# A helical minibinder against a RelE/ParE family toxin

The starting design was a 94-residue helical minibinder, set with its first two helices against a type II toxin-antitoxin system RelE/ParE family toxin from an unclassified Rhizobium. All structures and outcomes described here were computed, and none was measured in an experiment.

Target sequence: MGYTLRPQAERDIIEAVKYIADHNPVAARRLRIDLLETMRRLGDMPMLGRHRDGTAEDLRSFPEGSYLIFYRVVKDGVAIIRVLHAARDWSNAMREPRY

Starting binder sequence: FMSRLYAEFYKKLLKAAKKYGKSAAETEKLSNDAHDAIAAAKNPDEFLEALIRFLKEYKEKNPEMAEVVDELLEFLDSPEFQKVFEEVKREAAQ

The predicted pose of the binder on its target:
Amino acid sequence: MGYTLRPQAERDIIEAVKYIADHNPVAARRLRIDLLETMRRLGDMPMLGRHRDGTAEDLRSFPEGSYLIFYRVVKDGVAIIRVLHAARDWSNAMREPRY
Amino acid sequence: FMSRLYAEFYKKLLKAAKKYGKSAAETEKLSNDAHDAIAAAKNPDEFLEALIRFLKEYKEKNPEMAEVVDELLEFLDSPEFQKVFEEVKREAAQ
């Protein structure tokens, strides 16, 4: 019952928030709050996100604003794998995996 | 905003599926398809409009789920959901 952040997901969040904060600190704070709230909800309800088929890894995703949170269901919650911009970043990131 | 609204919808989906004896696979199919339908929503109003349209189409194509879908549509009109929806709209406007 909870969530953990893989190192790359933590970096994804830091970079997204930092980039926005340079020009719009209010939006950056809102994004950080929204992402944390959503990740907490995923930890409480691991099946909440969309199942991404193809493997036995239980990969799922959930949108938050312009971002997609990619995660796995694990023994007592979820592990957050990546947080990628929905329209642009995950197309490239999925072609060049960073696991 | 989307995780709060979807969580309320999903909790109702689980309850309705249990009430009408639907399998986990049937429940997950509806949820996955719902995710695809709401993926482009940019605000709470677009989310709700897309979800309602999705549910009506889903019922037509999946009549075995009609009882679940009808409960979900009724829930989206309920005071319980509308209170959360208005709260989320107010927060999203900031």
């Amino acid at each position: 019952m909870g969530y953990t952040l893989r190192p790359q997901a933590e970096r994804d969040i830091i970079e997204a928030v930092k980039y926005i904060a340079d020009h719009n600190p209010v939006a950056a704070r809102r994004l950080r709050i929204d992402l944390l709230e959503t990740m907490r909800r995923l930890g409480d309800m691991p099946m909440l996100g969309r199942h991404r088929d193809g493997t036995a890894e239980d990969l799922r995703s959930f949108p938050e604003g312009s971002y997609l949170i990619f995660y796995r269901v694990v023994k007592d919650g979820v592990a957050i794998i990546r947080v990628l911009h929905a329209a642009r970043d995950w197309s490239n990131a999925m072609r060049e995996p960073r696991y | 905003f989307m995780s709060r609204l979807y969580a309320e919808f999903y909790k109702k989906l689980l309850k309705a599926a249990k009430k009408y004896g639907k399998s986990a696979a049937e429940t997950e199919k509806l949820s996955n398809d719902a995710h695809d339908a709401i993926a482009a929503a940019k605000n709470p109003d677009e989310f709700l409009e897309a979800l309602i349209r999705f549910l009506k189409e889903y019922k037509e194509k999946n009549p075995e789920m009609a009882e679940v879908v009808d409960e979900l549509l009724e829930f989206l009109d309920s005071p319980e959901f509308q209170k959360v929806f208005e709260e989320v709209k107010r927060e999203a406007a900031q």

From binder helix 1, Tyr6 and Tyr10 covered a hydrophobic patch formed by the target's Met45, Met47, Leu48 and Phe62, while Ser3 hydrogen-bonded to target Thr38 and Arg41. Helix 2 made a more polar face. Its Asn32 and His35 hydrogen-bonded to the backbone of a target loop, and its Glu28 and Asp36 formed salt bridges with target Arg60 and Arg50, respectively. Each mutant was compared with the parent sequence, meaning the best design up to that point.

## Y6M and H35N

Y6M in helix 1 and H35N in helix 2 together left predicted affinity about the same, and the parent was kept. Like the tyrosine, binder Met6 lay against target Leu48 and Phe62. Binder Asn35 preserved the histidine's hydrogen bond to the Leu48 backbone but no longer reached Phe62. Much of the original chemistry thus survived in smaller side chains.

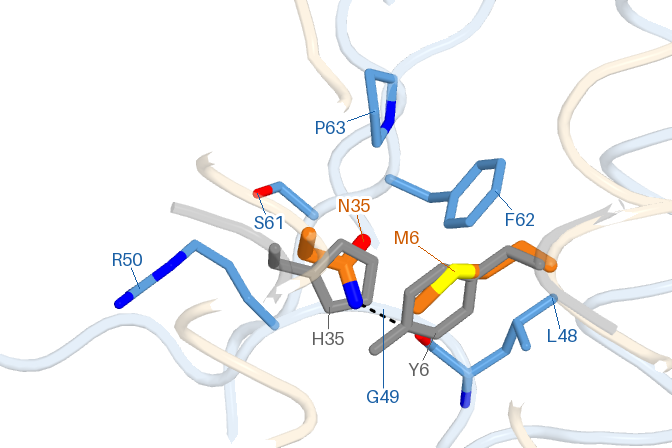
Y6M and H35N near target Leu48, Gly49, Arg50 and Phe62, with old side chains in gray, new ones in orange and target residues in blue. Throughout, dashed lines are the polar contacts of just the one model drawn; the description keeps to bonds found in a majority of the models.

## S3I and E28D

The combination of S3I in helix 1 and E28D in helix 2 was predicted to be tolerated, without displacing the parent. Binder Ile3 exchanged the serine's hydrogen bonds to target Thr38 and Arg41 for nonpolar contacts extending to Leu42 and Leu48, perhaps compensating for binder Tyr6, which lost touch with Leu48. The shorter Asp28 still paired with target Arg60.

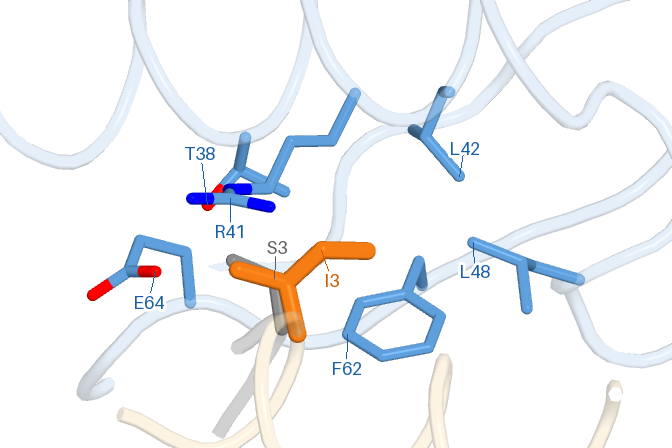
S3I among target Thr38, Arg41, Leu42, Leu48 and Phe62.

## S31D

S31D, in helix 2, was predicted to weaken binding and was discarded. Binder Ser31 had only grazed target Leu48, and the aspartate made similarly faint contact with Met47 and Gly49. Meanwhile, the salt bridge from binder Glu28 to target Arg60 disappeared. A carboxylate cannot donate hydrogen bonds, so it may have been a poor neighbor for the loop's backbone carbonyls.

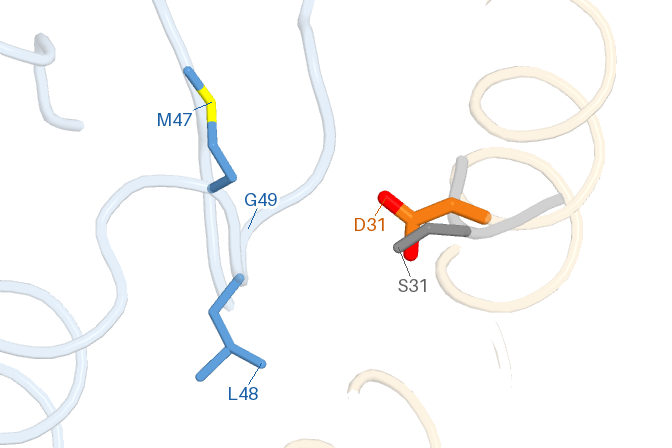
S31D beside target Met47, Leu48 and Gly49.

## Y6I and K11S

With Y6I and K11S, both in helix 1, predicted affinity was lower, and the parent stood. Binder Ile6 reached target Phe62 but not Leu48. Ser11 stayed against target Met45, as the lysine had, but binder Tyr10 lost that contact. Despite a new one between binder Leu14 and target Met47, poorer coverage of the hydrophobic patch was a plausible cause.

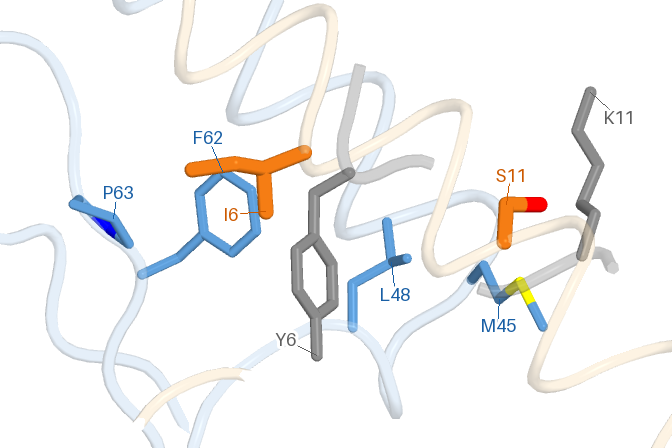
Y6I and K11S with target Met45, Leu48 and Phe62.

## S31A and N32G

The helix 2 mutant carrying S31A and N32G was predicted to bind worse and was set aside. Binder Ala31 made no lasting contact, while Gly32 gave up the asparagine's fit against target Arg50 and His51 and its hydrogen bond to the His51 backbone. Glycine also tends to destabilize helices, although the two mutations' effects could not be separated.

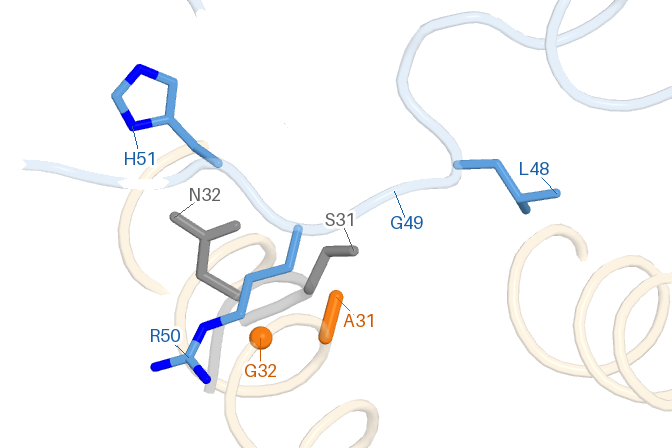
S31A and N32G along target Leu48, Gly49, Arg50 and His51.

## Y6L

On its own, Y6L in helix 1 was predicted to impair binding, so tyrosine stayed. Binder Leu6 touched target Phe62 but fell short of Leu48, as isoleucine had. Hydrophobicity alone was apparently insufficient, and the position seemed to need the reach to span both target residues.

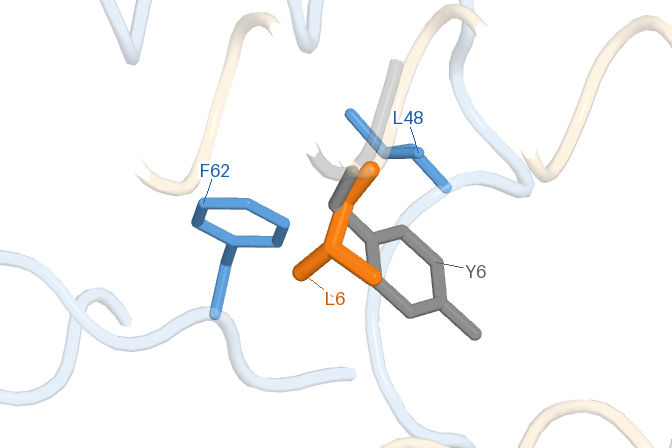
Y6L next to target Leu48 and Phe62.

## M2K and Y6M

Pairing M2K with Y6M in helix 1 gave a lower predicted affinity, and the mutant was dropped. Binder Lys2 lay against target Phe62, whereas the methionine had met Pro63. This time binder Met6 contacted only Phe62, which suggested that a flexible methionine held target Leu48 less dependably than the aromatic ring.

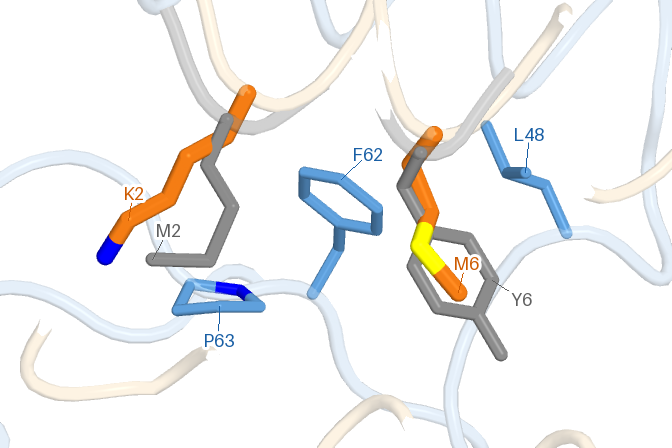
M2K and Y6M near target Leu48, Phe62 and Pro63.

## S3Q and R4Q

S3Q and R4Q, neighbors in helix 1, were predicted to be severely damaging and were rejected. In the parent, binder Ser3 had hydrogen-bonded to target Thr38 and Arg41, and binder Arg4 had leaned on Arg41 despite their like charges. The mutant could not be placed reliably on the target, so its contacts offered no explanation. A long polar side chain may have fitted the serine's site badly.

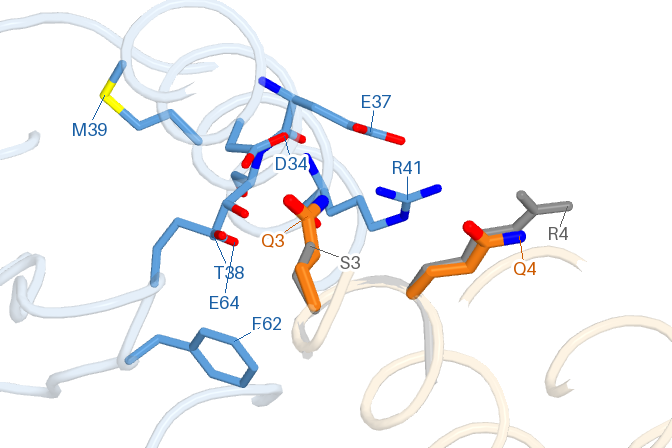
S3Q and R4Q laid onto the parent's pose, near target Thr38, Arg41, Phe62 and Glu64.

## N32S and E91R

Predicted affinity fell sharply with N32S in helix 2 and E91R in helix 5, leaving the parent in place. The mutant's binding mode was too uncertain to interpret. Binder Glu91 had merely brushed target Arg30, whereas Asn32 had bonded to the target's His51 backbone, making the loss of the asparagine the likelier, though unproven, cause.

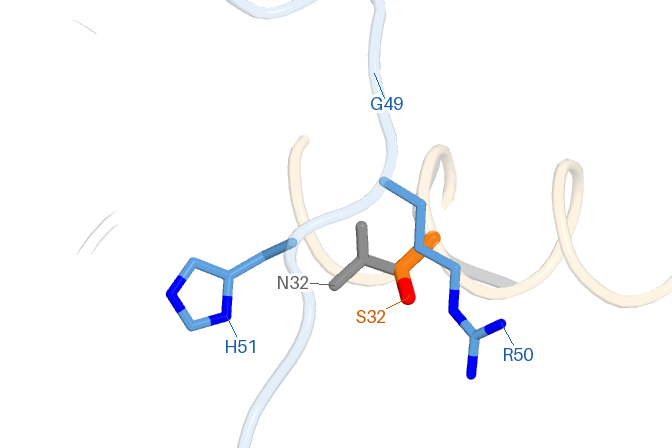
N32S beside target Gly49, Arg50 and His51.

## A92M

A92M, in helix 5, made no appreciable difference to predicted binding and was not retained. Binder Ala92 had been at the fringe of the interface, near target Arg30, and the larger methionine found no steady partner.

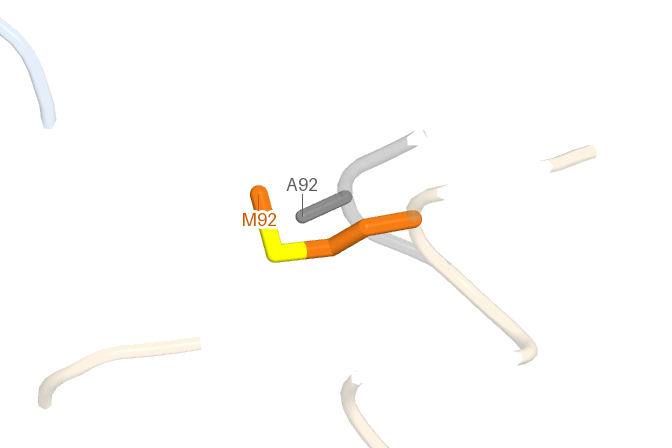
A92M, with no target residue close enough to be drawn.

## F1M and Y10D

The mutant with F1M at the N-terminus and Y10D in helix 1 was predicted to bind far worse and was abandoned. No trustworthy placement emerged for it. Binder Phe1 had hardly contacted target Glu64, but Tyr10 had covered Met45, Met47 and Leu48. Replacing that ring with a short, charged group facing nonpolar surface was probably costly.

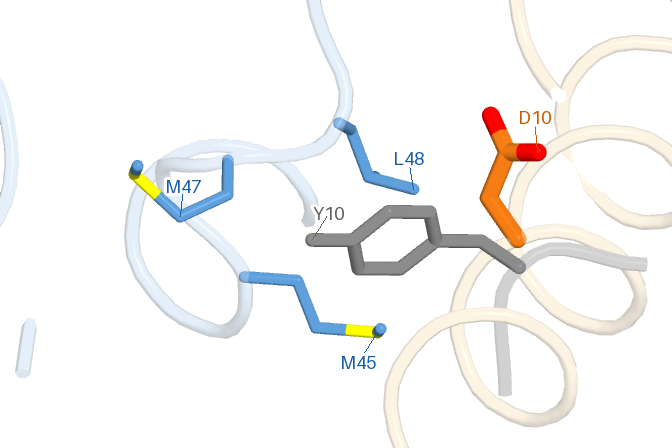
Y10D facing target Met45, Met47 and Leu48.

## H35N and A39V

H35N in helix 2 and A39V in the following loop were predicted to strengthen binding, and this mutant became the parent sequence. Binder Asn35 again kept the hydrogen bond to the target's Leu48 backbone, while Val39 settled against target Pro63, where alanine had made no stable contact. The backbone of binder residues 1 and 2 also gained hydrogen bonds to target Glu64. Since H35N had appeared earlier without a gain, valine's added nonpolar contact was an attractive explanation, but neither mutation was tested alone.

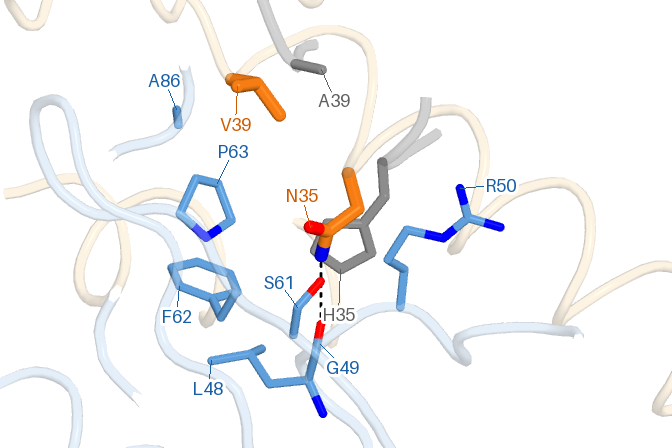
H35N and A39V near target Leu48, Gly49, Arg50, Phe62 and Pro63.

## S3R

S3R in helix 1 was predicted to impair binding greatly, and serine was kept. Binder Arg3 formed salt bridges with target Asp34 and Glu64, but gave up the serine's hydrogen bonds to Thr38 and Arg41 and its contact with Phe62. The binder's N-terminal backbone bonds to Glu64 vanished as well. The new charge pairs apparently could not repay this disruption.

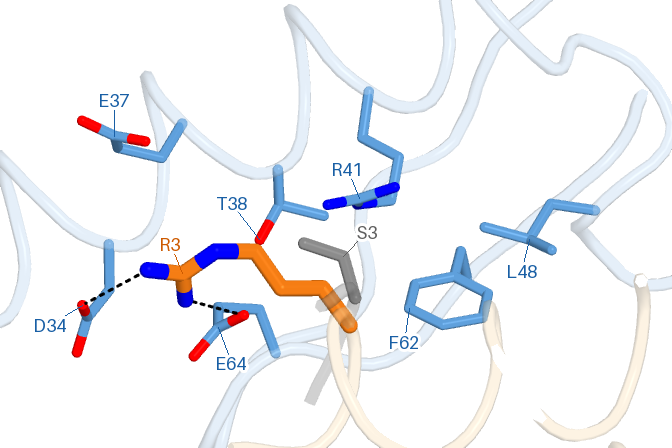
S3R among target Asp34, Glu37, Thr38, Arg41 and Glu64.

## M2K

Made alone in helix 1, M2K was predicted to improve binding and was carried forward. Binder Lys2 retained the methionine's contacts with target Pro63 and Glu64, added Phe62, and hydrogen-bonded to the Gly65 backbone. These additions may have helped, though the contacts did not establish the cause. The earlier mutant containing M2K had differed in also carrying Y6M and in lacking H35N and A39V.

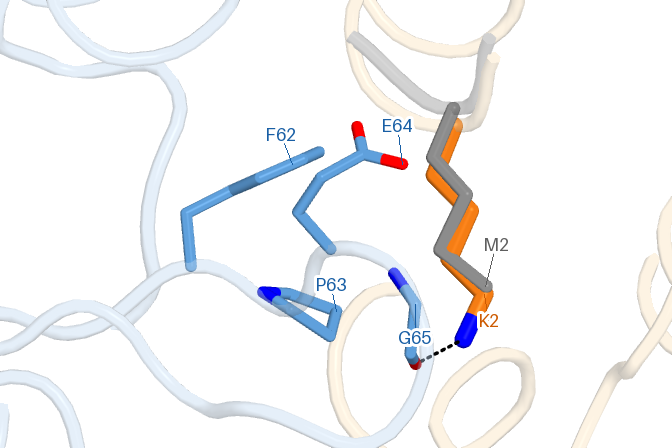
M2K alongside target Phe62, Pro63, Glu64 and Gly65.

## F1M and S31N

F1M at the N-terminus and S31N in helix 2 gave a higher predicted affinity, and both entered the parent sequence. Binder Met1 lost the phenylalanine's backbone bond to target Glu64. Asn31, however, turned the serine's marginal contact into hydrogen bonds with the backbone of target Met47, Leu48 and Gly49, and binder Asn35 gained one to the Arg50 backbone. An amide can donate as well as accept, which could explain the contrast with aspartate, although S31N was not isolated.

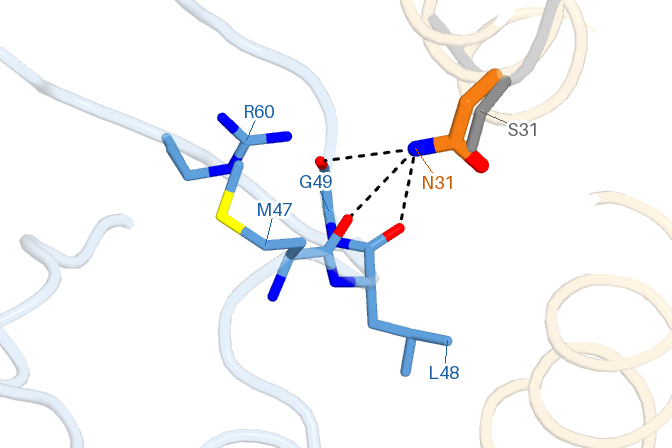
S31N against target Met47, Leu48 and Gly49.

## Y10F and E91R

Y10F in helix 1 and E91R in helix 5 were predicted to be neutral together, so the parent was unchanged. Binder Phe10 covered target Met45, Met47 and Leu48 just as tyrosine had, suggesting that the ring mattered more than its hydroxyl. Binder Arg91 formed a salt bridge with target Glu37 without evident net benefit. Its tolerance here pointed further toward N32S as the source of the earlier predicted loss.

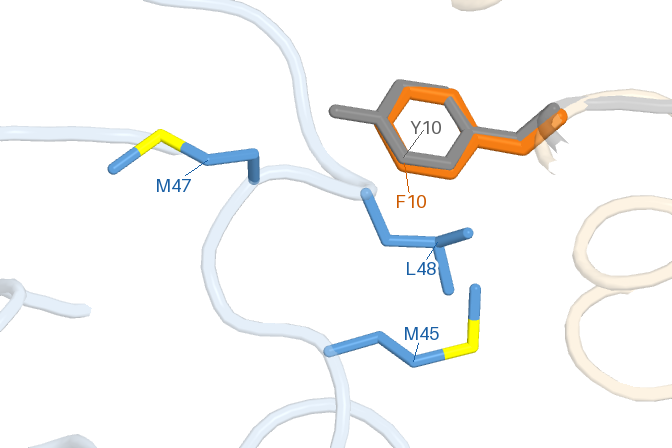
Y10F over target Met45, Met47 and Leu48.

## K2G

Predicted affinity was essentially unchanged by K2G in helix 1, and lysine remained. Binder Gly2 kept only a faint contact with target Glu64, losing the bonds to Glu64 and Gly65 and the fit against Pro63. The contacts did not explain this tolerance, which cautioned against crediting the lysine's particular interactions for its earlier gain.

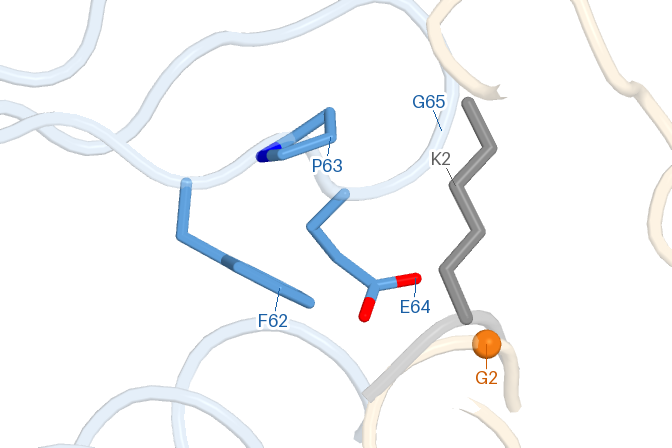
K2G near target Phe62, Pro63, Glu64 and Gly65.

## N35P and D36E

N35P and D36E in helix 2 were predicted to weaken binding drastically and were not adopted. Binder Glu36 kept the aspartate's salt bridge to target Arg50 and added one to Arg52. Pro35, however, lost the asparagine's hydrogen bonds to the Leu48 and Arg50 backbone, and binder Asn31 lost its bond to target Gly49. Proline has no donor group and distorts helices, so it was the more probable cause.

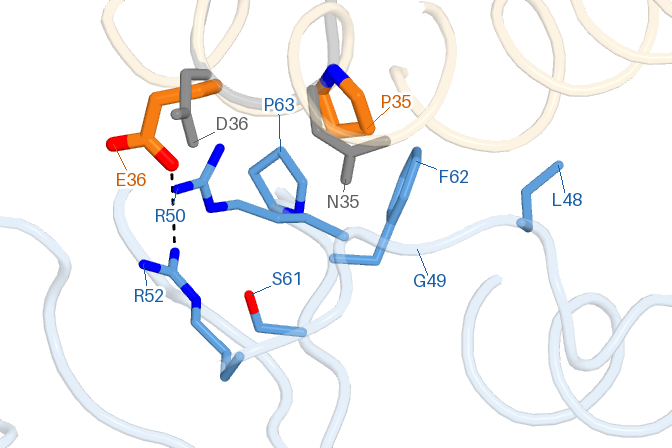
N35P and D36E beside target Leu48, Gly49, Arg50 and Arg52.

## The final design

The best design carried F1M, M2K, S31N, H35N and A39V. It was predicted to bind far better than the starting design, and its interface was modelled with confidence.

Final binder sequence: MKSRLYAEFYKKLLKAAKKYGKSAAETEKLNNDANDAIVAAKNPDEFLEALIRFLKEYKEKNPEMAEVVDELLEFLDSPEFQKVFEEVKREAAQ

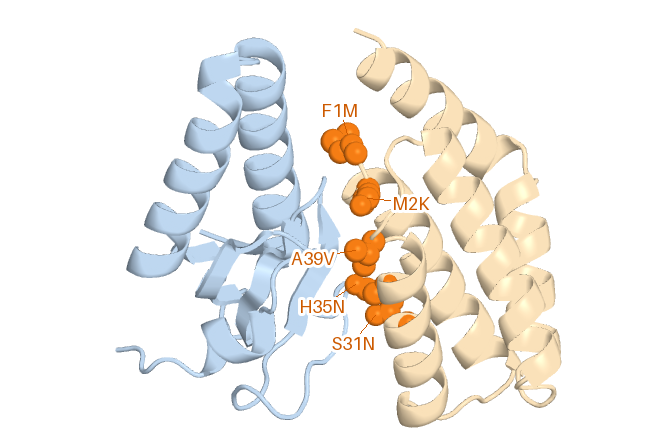
The final complex, with the target in pale blue, the binder in pale orange and the side chains that differ from the start as orange spheres.

## What the target wants from a binder

The predictions favored aromatic rings at binder positions 6 and 10, covering target Met45, Met47, Leu48 and Phe62. Phenylalanine could serve at 10, whereas methionine was unreliable at 6. Along helix 2, they favored asparagines at 31, 32 and 35, bonding to the target backbone from Met47 to His51. Acidic residues at 28 and 36 faced target Arg60 and Arg50, and valine at 39 met Pro63. Position 3 suited serine and tolerated isoleucine. Position 2 accepted lysine or glycine, and positions 91 and 92 seemed to matter little.

The predictions argued against leucine or isoleucine at 6, aspartate at 10 or 31, long polar side chains at 3, a shortened side chain at 32 and proline at 35, though several of these were seen only in double mutants. Additional salt bridges never came with higher predicted affinity. The favored designs kept the hydrophobic patch covered and supplied neutral hydrogen-bonding groups to the adjoining loop.